The target is a lysozyme inhibitor LprI-like N-terminal domain-containing protein from an unclassified Mesorhizobium.

Target sequence: MRLLFVSASLAVMAAASTAQAQECDRNDDSQQMMNICAGEDYQAADAKLNQAYKDLIGRNDDKGRKLLQVAQRAWIAFRDTECAYTTTDSEGGSIHPMEVSQCLTELTDQRIKQLTAGANCREGDASCASPDEDGDLNNELQ

Starting binder: DDDSDEEILKRFEKYQKFLEDLLKEIKKKGGSEKLLERVEEILEFLKEMKERFKKRPYTRLQKRITRKIQQSFYQRGKRILRKLKKE

Structure prediction before any mutation:
């Protein structure tokens, strides 16, 4: 008999989860909806990042994939801790979830640029590392 | 592409004035208590953020987030103004 009460509680929790599946309504002026919409913006940026990462992983050999995976895990840890620090002043306030989502989105947008810039690098592009500046001059004079 | 401290402060003051004027307009037209509450809440958040910004230097990331939130509050105020005009 005691196990049946636990099952009923889980059903209520599931219904509450469904009731909180509010979609972003950008015409709703409440702070709660602004928090939801900022969260939706972050989810979209995160999905775009995951795609950029998958594309870049696919262009690498085994060594490059392993190094990129390690770099991405370190970046995720940086993103989360940096946004926790950056939003400290609003902790406990009603705008805090929106601030966190916007911080996460900003860093995620920057990371997408970093991951796609590498895919679009051309030799001589000022935003890319150039391997031809110093090292080859001595070899060619021989 | 990054705002100066002066630009951020000017935007706080510009949007604060806009929201204060909107609050007066809602009171003048007898707008709903809900609209009044929304504008007062946004105005309070904007003033608090301005005071935080004035107390200490912000990082580049903090300034970019501040700009996004300033613009978000302004857009929310514009939607409230449109609702007020429709009655």
């Amino acid at each position: 008999m005691r196990l049946l009460f636990v099952s009923a509680s889980l059903a209520v929790m599931a219904a509450a989860s469904t009731a909180q599946a509010q979609e972003c309504d950008r015409n709703d002026d409440s702070q709660q909806m602004m928090n939801i919409c900022a969260g939706e913006d972050y989810q979209a940026a995160d999905a775009k990042l995951n795609q950029a990462y998958k594309d870049l992983i696919g262009r690498n050999d085994d060594k490059g994939r392993k190094l990129l995976q390690v770099a991405q895990r370190a970046w995720i840890a940086f993103r989360d801790t940096e946004c926790a620090y950056t939003t400290t002043d609003s902790e406990g306030g009603s705008i805090h979830p929106m601030e966190v989502s916007q911080c996460l989105t900003e860093l995620t947008d920057q990371r997408i640029k970093q991951l796609t810039a590498g895919a679009n690098c051309r030799e001589g592009d000022a935003s890319c590392a150039s391997p031809d500046e110093d090292g080859d001059l001595n070899n060619e004079l021989q | 592409d990054d705002d100066s401290d002066e630009e951020i402060l000017k935007r706080f003051e510009k949007y604060q004035k806009f929201l204060e004027d909107l609050l007066k307009e809602i009171k003048k037209k007898g707008g709903s208590e809900k609209l009044l509450e929304r504008v007062e809440e946004i105005l309070e958040f904007l003033k608090e953020m301005k005071e935080r910004f004035k107390k200490r230097p912000y990082t580049r990331l903090q300034k970019r987030i501040t700009r996004k939130i300033q613009q978000s509050f302004y857009q929310r105020g514009k939607r409230i103004l449109r609702k007020l005009k429709k009655e």

All structures and binding effects described here are computed predictions, not measurements.

## Step 1: L61I, Q62N, R64L

These helix 3 edits are predicted to bind worse than the starting design, which remains the incumbent. Binder L61 nestles among target E82, T86, C103, E106 and L107, whereas I61 meets only F78 and L107. L64 gives up arginine's salt bridge to target E106, while N62 preserves contact with target T86. Poorer packing and lost charge pairing could each contribute.

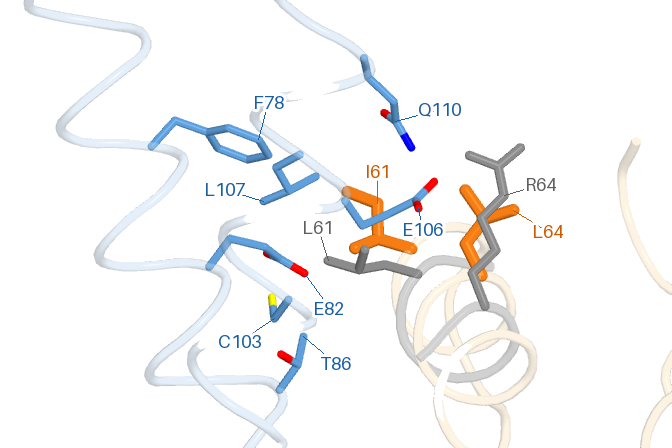
L61I and R64L near target E82, T86, C103, E106 and L107, with old side chains gray, new ones orange and target residues blue. Each close-up shows one of several predicted models, with close polar atoms joined by dashes; the description keeps to bonds found in a majority of the models.

## Step 2: R60L

R60L leaves predicted binding essentially unchanged and is not kept. Neither side chain at this helix 3 position engages the target consistently, so its charge probably matters little.

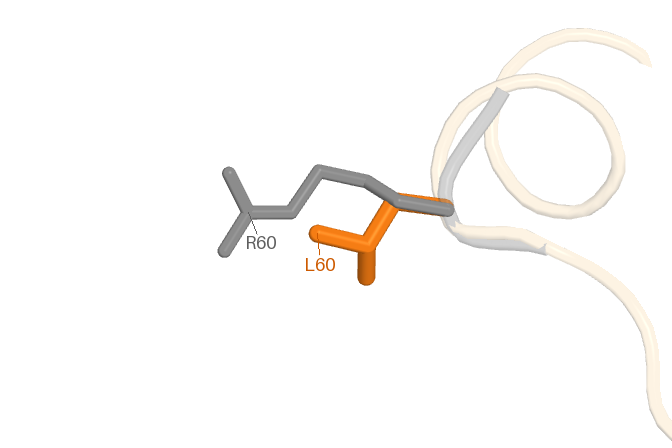
R60L, with no target residue near enough to draw.

## Step 3: R56E, L61N

This pair is computed to be strongly unfavorable and is dropped. The variant cannot be placed reliably on the target, so its contacts are unknown. Binder loop residue R56 normally pairs with target D89, which could repel a glutamate. Asparagine also seems too short and polar to replace leucine's packing at 61.

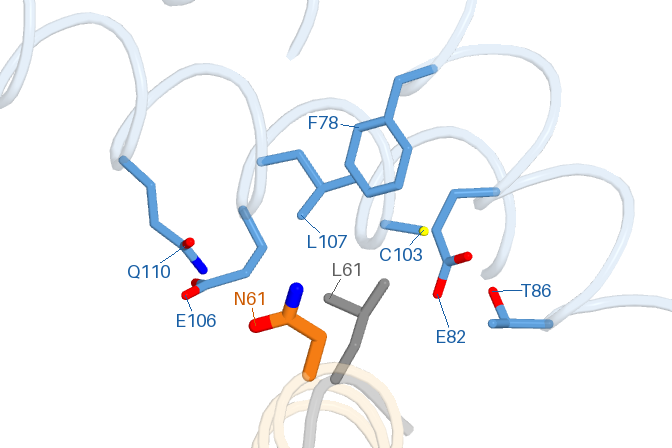
L61N near target E82, T86, C103, E106 and L107.

## Step 4: E41K, R64M

With E41K and R64M, the binder is predicted to bind more weakly, and the incumbent stands. K41, in helix 2, loses a marginal contact with target Q31. M64 still lies against target E106 but cannot form a salt bridge. As in step 1, a neutral residue at 64 accompanies a decline, though neither step isolates it.

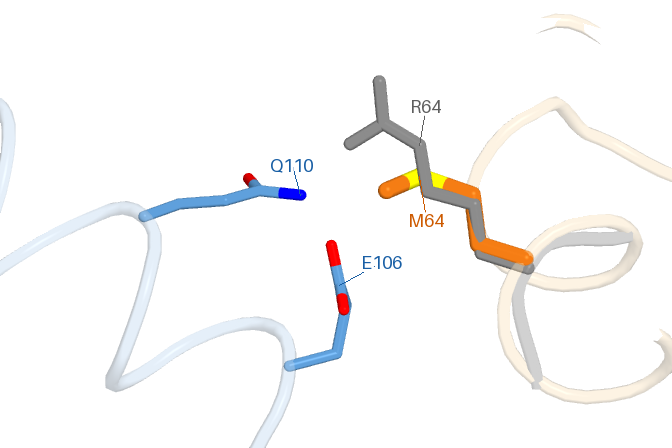
R64M beside target E106 and Q110.

## Step 5: E41Y, R52K

These helix 2 edits are computed to be unfavorable and are discarded. Y41 reaches target I95, while binder F45 loses contact with target Q31. R52 rests against target D89 and forms a salt bridge to E99; K52 pairs with D89 instead. Losing the E99 link or crowding F45 might explain the result.

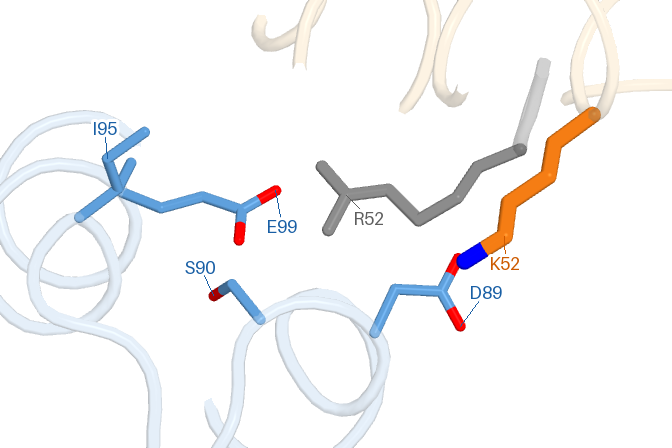
R52K among target D89, S90, I95 and E99.

## Step 6: L61Y

L61Y alone is predicted to bind worse and is not adopted. Tyrosine adds a hydrogen bond to target E82 and still touches L107, but loses T86, C103 and E106. Leucine's fit appears to be worth more here than the new polar interaction.

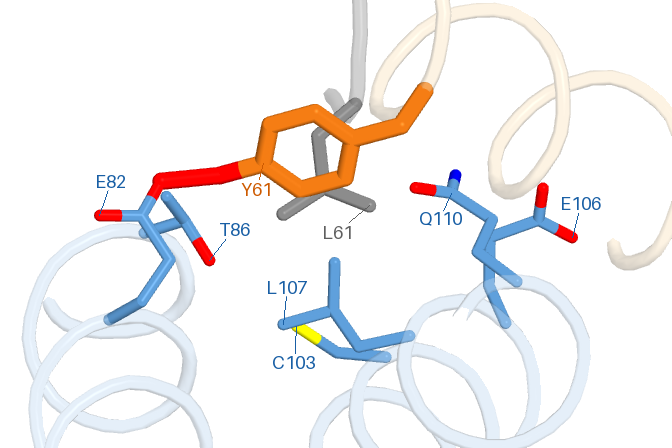
L61Y near target E82, T86, C103, E106 and L107.

## Step 7: F45L

The F45L variant is predicted to bind more tightly and becomes the incumbent. In helix 2, leucine retains phenylalanine's contact with target Q31 but releases I95. Binder F73 shifts from target M98 to I95, and binder Q62 gains a hydrogen bond to the target T86 backbone. The smaller side chain may let helix 3 settle better.

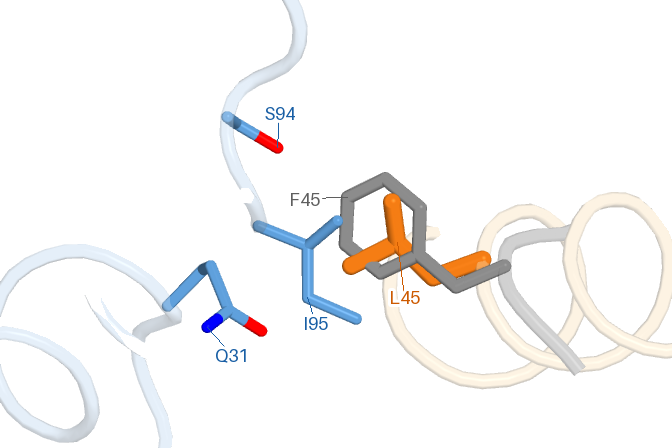
F45L beside target Q31, S94 and I95.

## Step 8: L45R, I69V

Together these edits are predicted to bind far worse, so L45 and I69 stay. R45 leaves target Q31 for I95, putting a charge beside a hydrophobic side chain. The shorter V69, in helix 3, holds target M98 and E99 but loses I95. Binder Q62's backbone hydrogen bond also disappears, and new contacts with target Q102 apparently do not compensate.

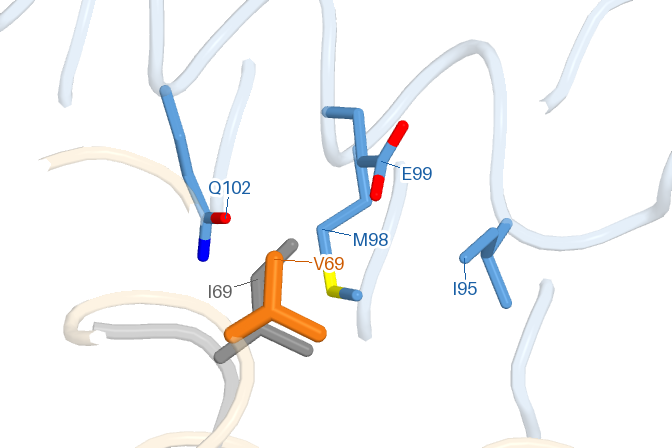
I69V near target I95, M98, E99 and Q102.

## Step 9: R38N, R60L

Predicted binding holds about level with this pair, and neither edit is carried forward. N38, in helix 2, keeps arginine's contact with target D29 but loses S30, while position 60 still has no regular partner. Arginine seems dispensable at both positions.

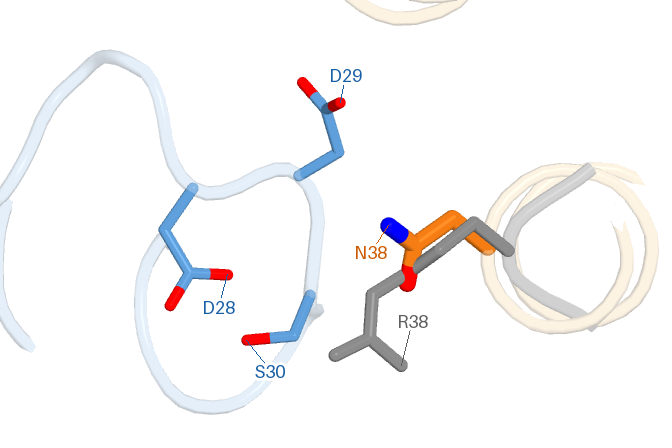
R38N beside target D28, D29 and S30.

## Step 10: R79Q

R79Q is computed to be unfavorable, and arginine is retained. Glutamine at this helix 3 position preserves the hydrogen bond to the target R26 backbone but loses the salt bridge to D29. Binder R38 picks up a bridge to D29, yet the decline suggests that the charge is needed at 79 itself.

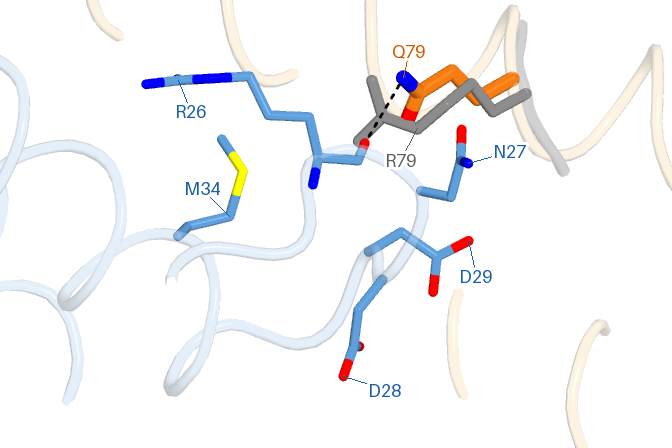
R79Q near target R26, N27, D28 and D29.

## Step 11: D2E, R38N, R64K

This combination is predicted to bind better, and all three edits enter the incumbent. K64 maintains the salt bridge to target E106 and also lies against that residue. N38 again touches target D29 without S30, and position 2, at the binder's N-terminus, forms no lasting contact before or after. These small differences do not establish which edit helps.

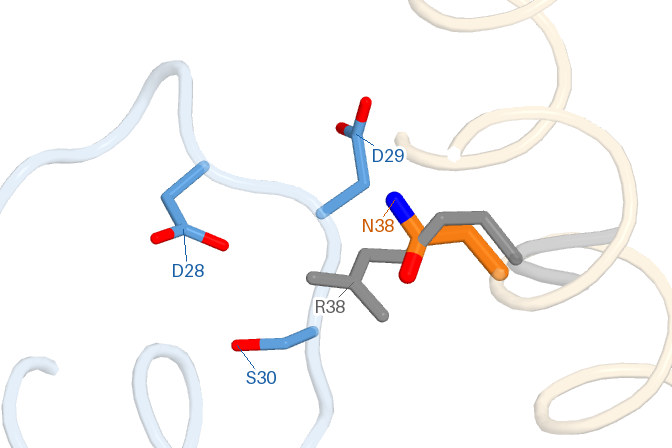
R38N next to target D28, D29 and S30.

## Step 12: N38V, S72K, R76Y

The variant is predicted to bind much more weakly and is set aside. No dependable complex emerges. In the incumbent, R76 of helix 3 hydrogen-bonds to target Q31 and the D29 backbone and rests against M34, a network tyrosine is unlikely to reproduce. V38 replaces a polar neighbor of target D29 and K72 adds bulk where serine has no partner, so the cause remains uncertain.

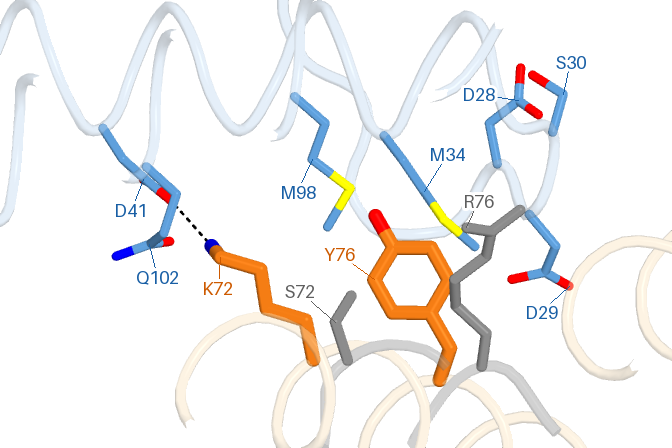
R76Y and S72K near target D29, S30, M34, M98 and Q102.

## Step 13: R52H, R79M, K83L

Computed binding is far worse with these edits, and none is kept. Binder R79 and K83 each form a salt bridge to target D29, and they hydrogen-bond to the backbones of R26 and N27, respectively. M79 only grazes this loop, and L83 disengages. H52 keeps target D89 but loses S90. Stripping the polar contacts from the loop is the likeliest cause, consistent with step 10.

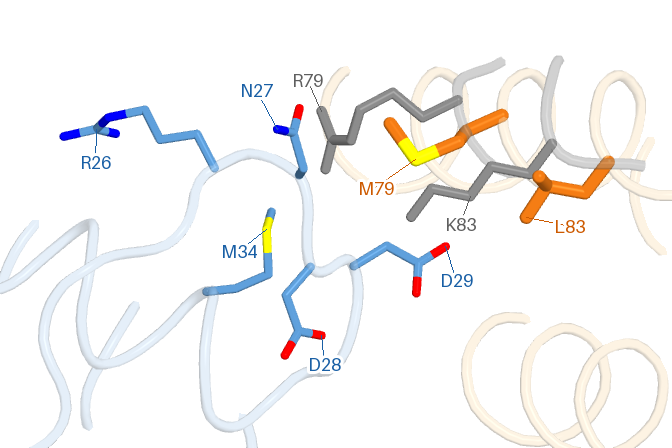
R79M and K83L along target R26, N27, D28 and D29.

## Step 14: R56M

R56M makes no appreciable difference to predicted binding, and the incumbent keeps R56. Methionine loses the salt bridge to target D89 and finds no replacement, so that bridge appears expendable. Its loss alone is therefore unlikely to explain step 3.

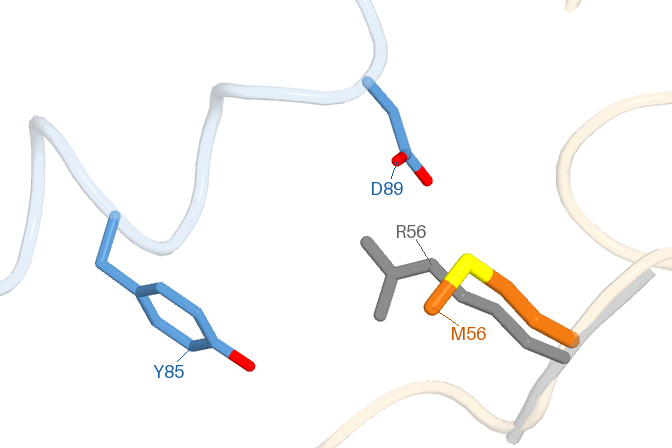
R56M near target Y85 and D89.

## Step 15: D3N, K64R

The pair is computed to be roughly neutral and is not adopted. Position 3 has no persistent target contact either way. R64 preserves the salt bridge to target E106, though without lysine's packing. Either basic residue seems to serve, which cautions against crediting step 11 to lysine alone.

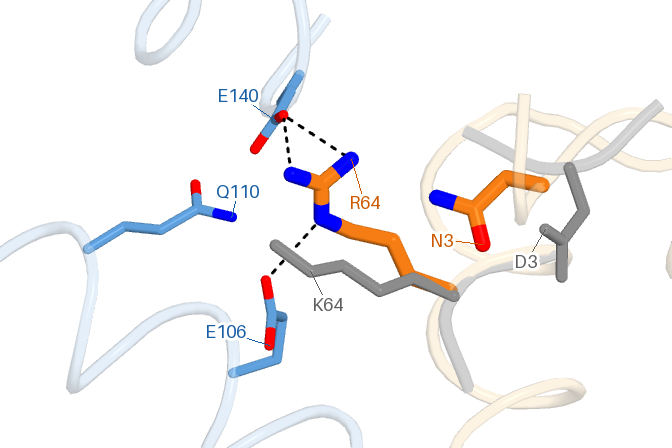
K64R and D3N, with target E106, Q110 and E140.

## Step 16: R56E, R76D, R79M

These edits are predicted to bind far worse, leaving the incumbent in place. The modelled binding position is too uncertain to assign contacts. Binder R56, R76 and R79 all lie by target aspartates, D89 or D29. Making two of them acidic and one neutral plausibly replaces attraction with repulsion, although the individual costs cannot be separated.

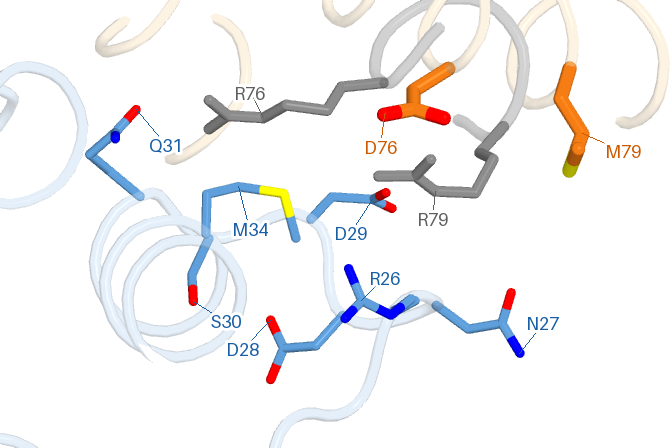
R76D and R79M, overlaid on the incumbent's pose, near target R26, D29, Q31 and M34.

## Step 17: D1N, N38H, Q71E

Predicted binding stays much the same, and the edits are left behind. H38 keeps target D29 and restores contact with S30, to no evident benefit. Binder positions 1 and 71 have no consistent target partner before or after.

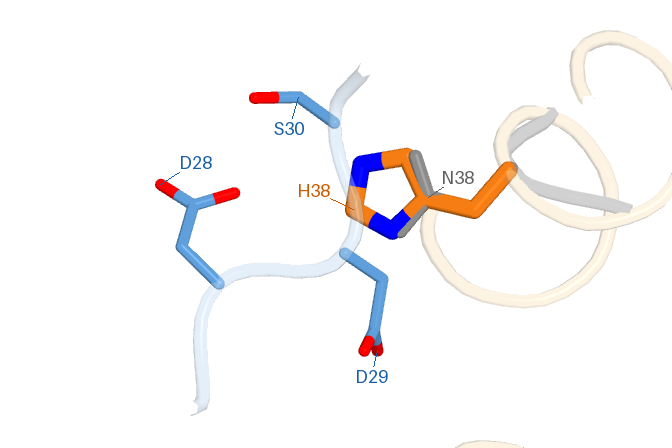
N38H beside target D28, D29 and S30.

## Step 18: Y58F, S72N

With Y58F and S72N, the binder is predicted to bind more tightly, and both join the incumbent. In the binder loop, F58 sheds tyrosine's faint contact with target D89. N72 reaches target M98, which serine does not. Target I95 gains binder L45 as a partner and loses M49. Added packing against M98 is a plausible explanation, but neither edit is tested alone.

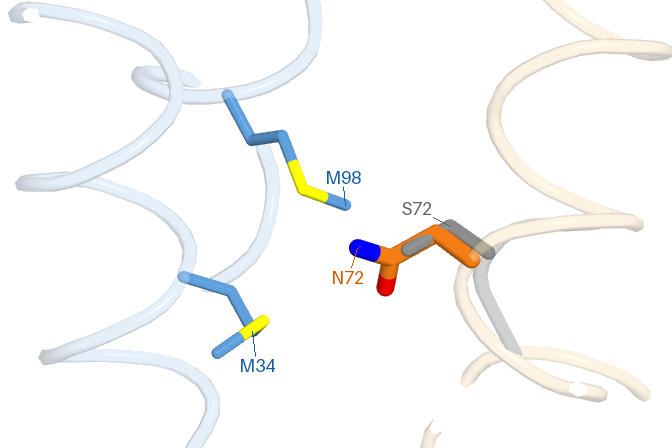
S72N near target M34 and M98.

## The resulting design

The best design carries D2E, R38N, F45L, Y58F, R64K and S72N. It is predicted to bind far better than the start, with a confidently modelled interface.

Final binder: DEDSDEEILKRFEKYQKFLEDLLKEIKKKGGSEKLLENVEEILELLKEMKERFKKRPFTRLQKKITRKIQQNFYQRGKRILRKLKKE

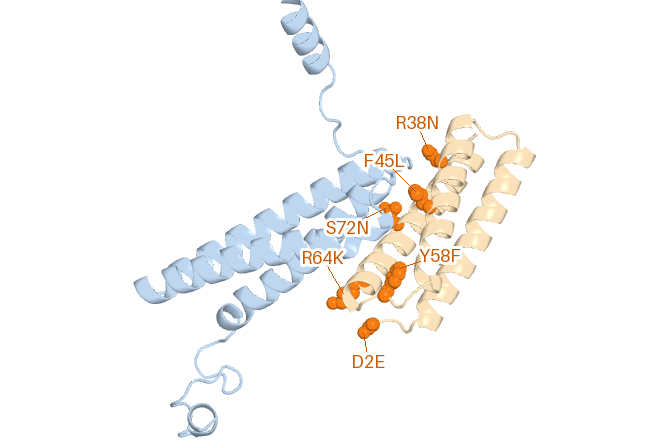
The final complex, with the target pale blue, the binder pale orange and changed side chains as orange spheres.

## What the target wants

The predictions favor a binder whose helix 3 combines fitted hydrophobic packing with positive charges facing the target's acidic residues. At one end, L61 fits among target E82, T86, C103, E106 and L107, with I65 against C103. Lysine or arginine at 64, alongside K68, pairs with target E106.

In the middle, binder L45, I69, N72 and F73 cover target I95 and M98, with leucine preferred to phenylalanine at 45. Nearby, binder R52 links target D89 and E99. At the other end, binder R76, R79 and K83 hold the target loop around D29 through salt bridges and backbone hydrogen bonds.

The clearest changes to avoid are tyrosine at 61 and loss of the charge at 79, each computed to be unfavorable alone. Combined edits also argue against isoleucine or asparagine at 61, neutral residues at 64, arginine at 45, valine at 69, and replacing R52, R76 or K83. There appears to be more latitude at 38 (arginine, asparagine or histidine), 56 (arginine or methionine), 60, 71 and the N-terminus, but the predictions argue against placing acidic side chains opposite target D29 or D89.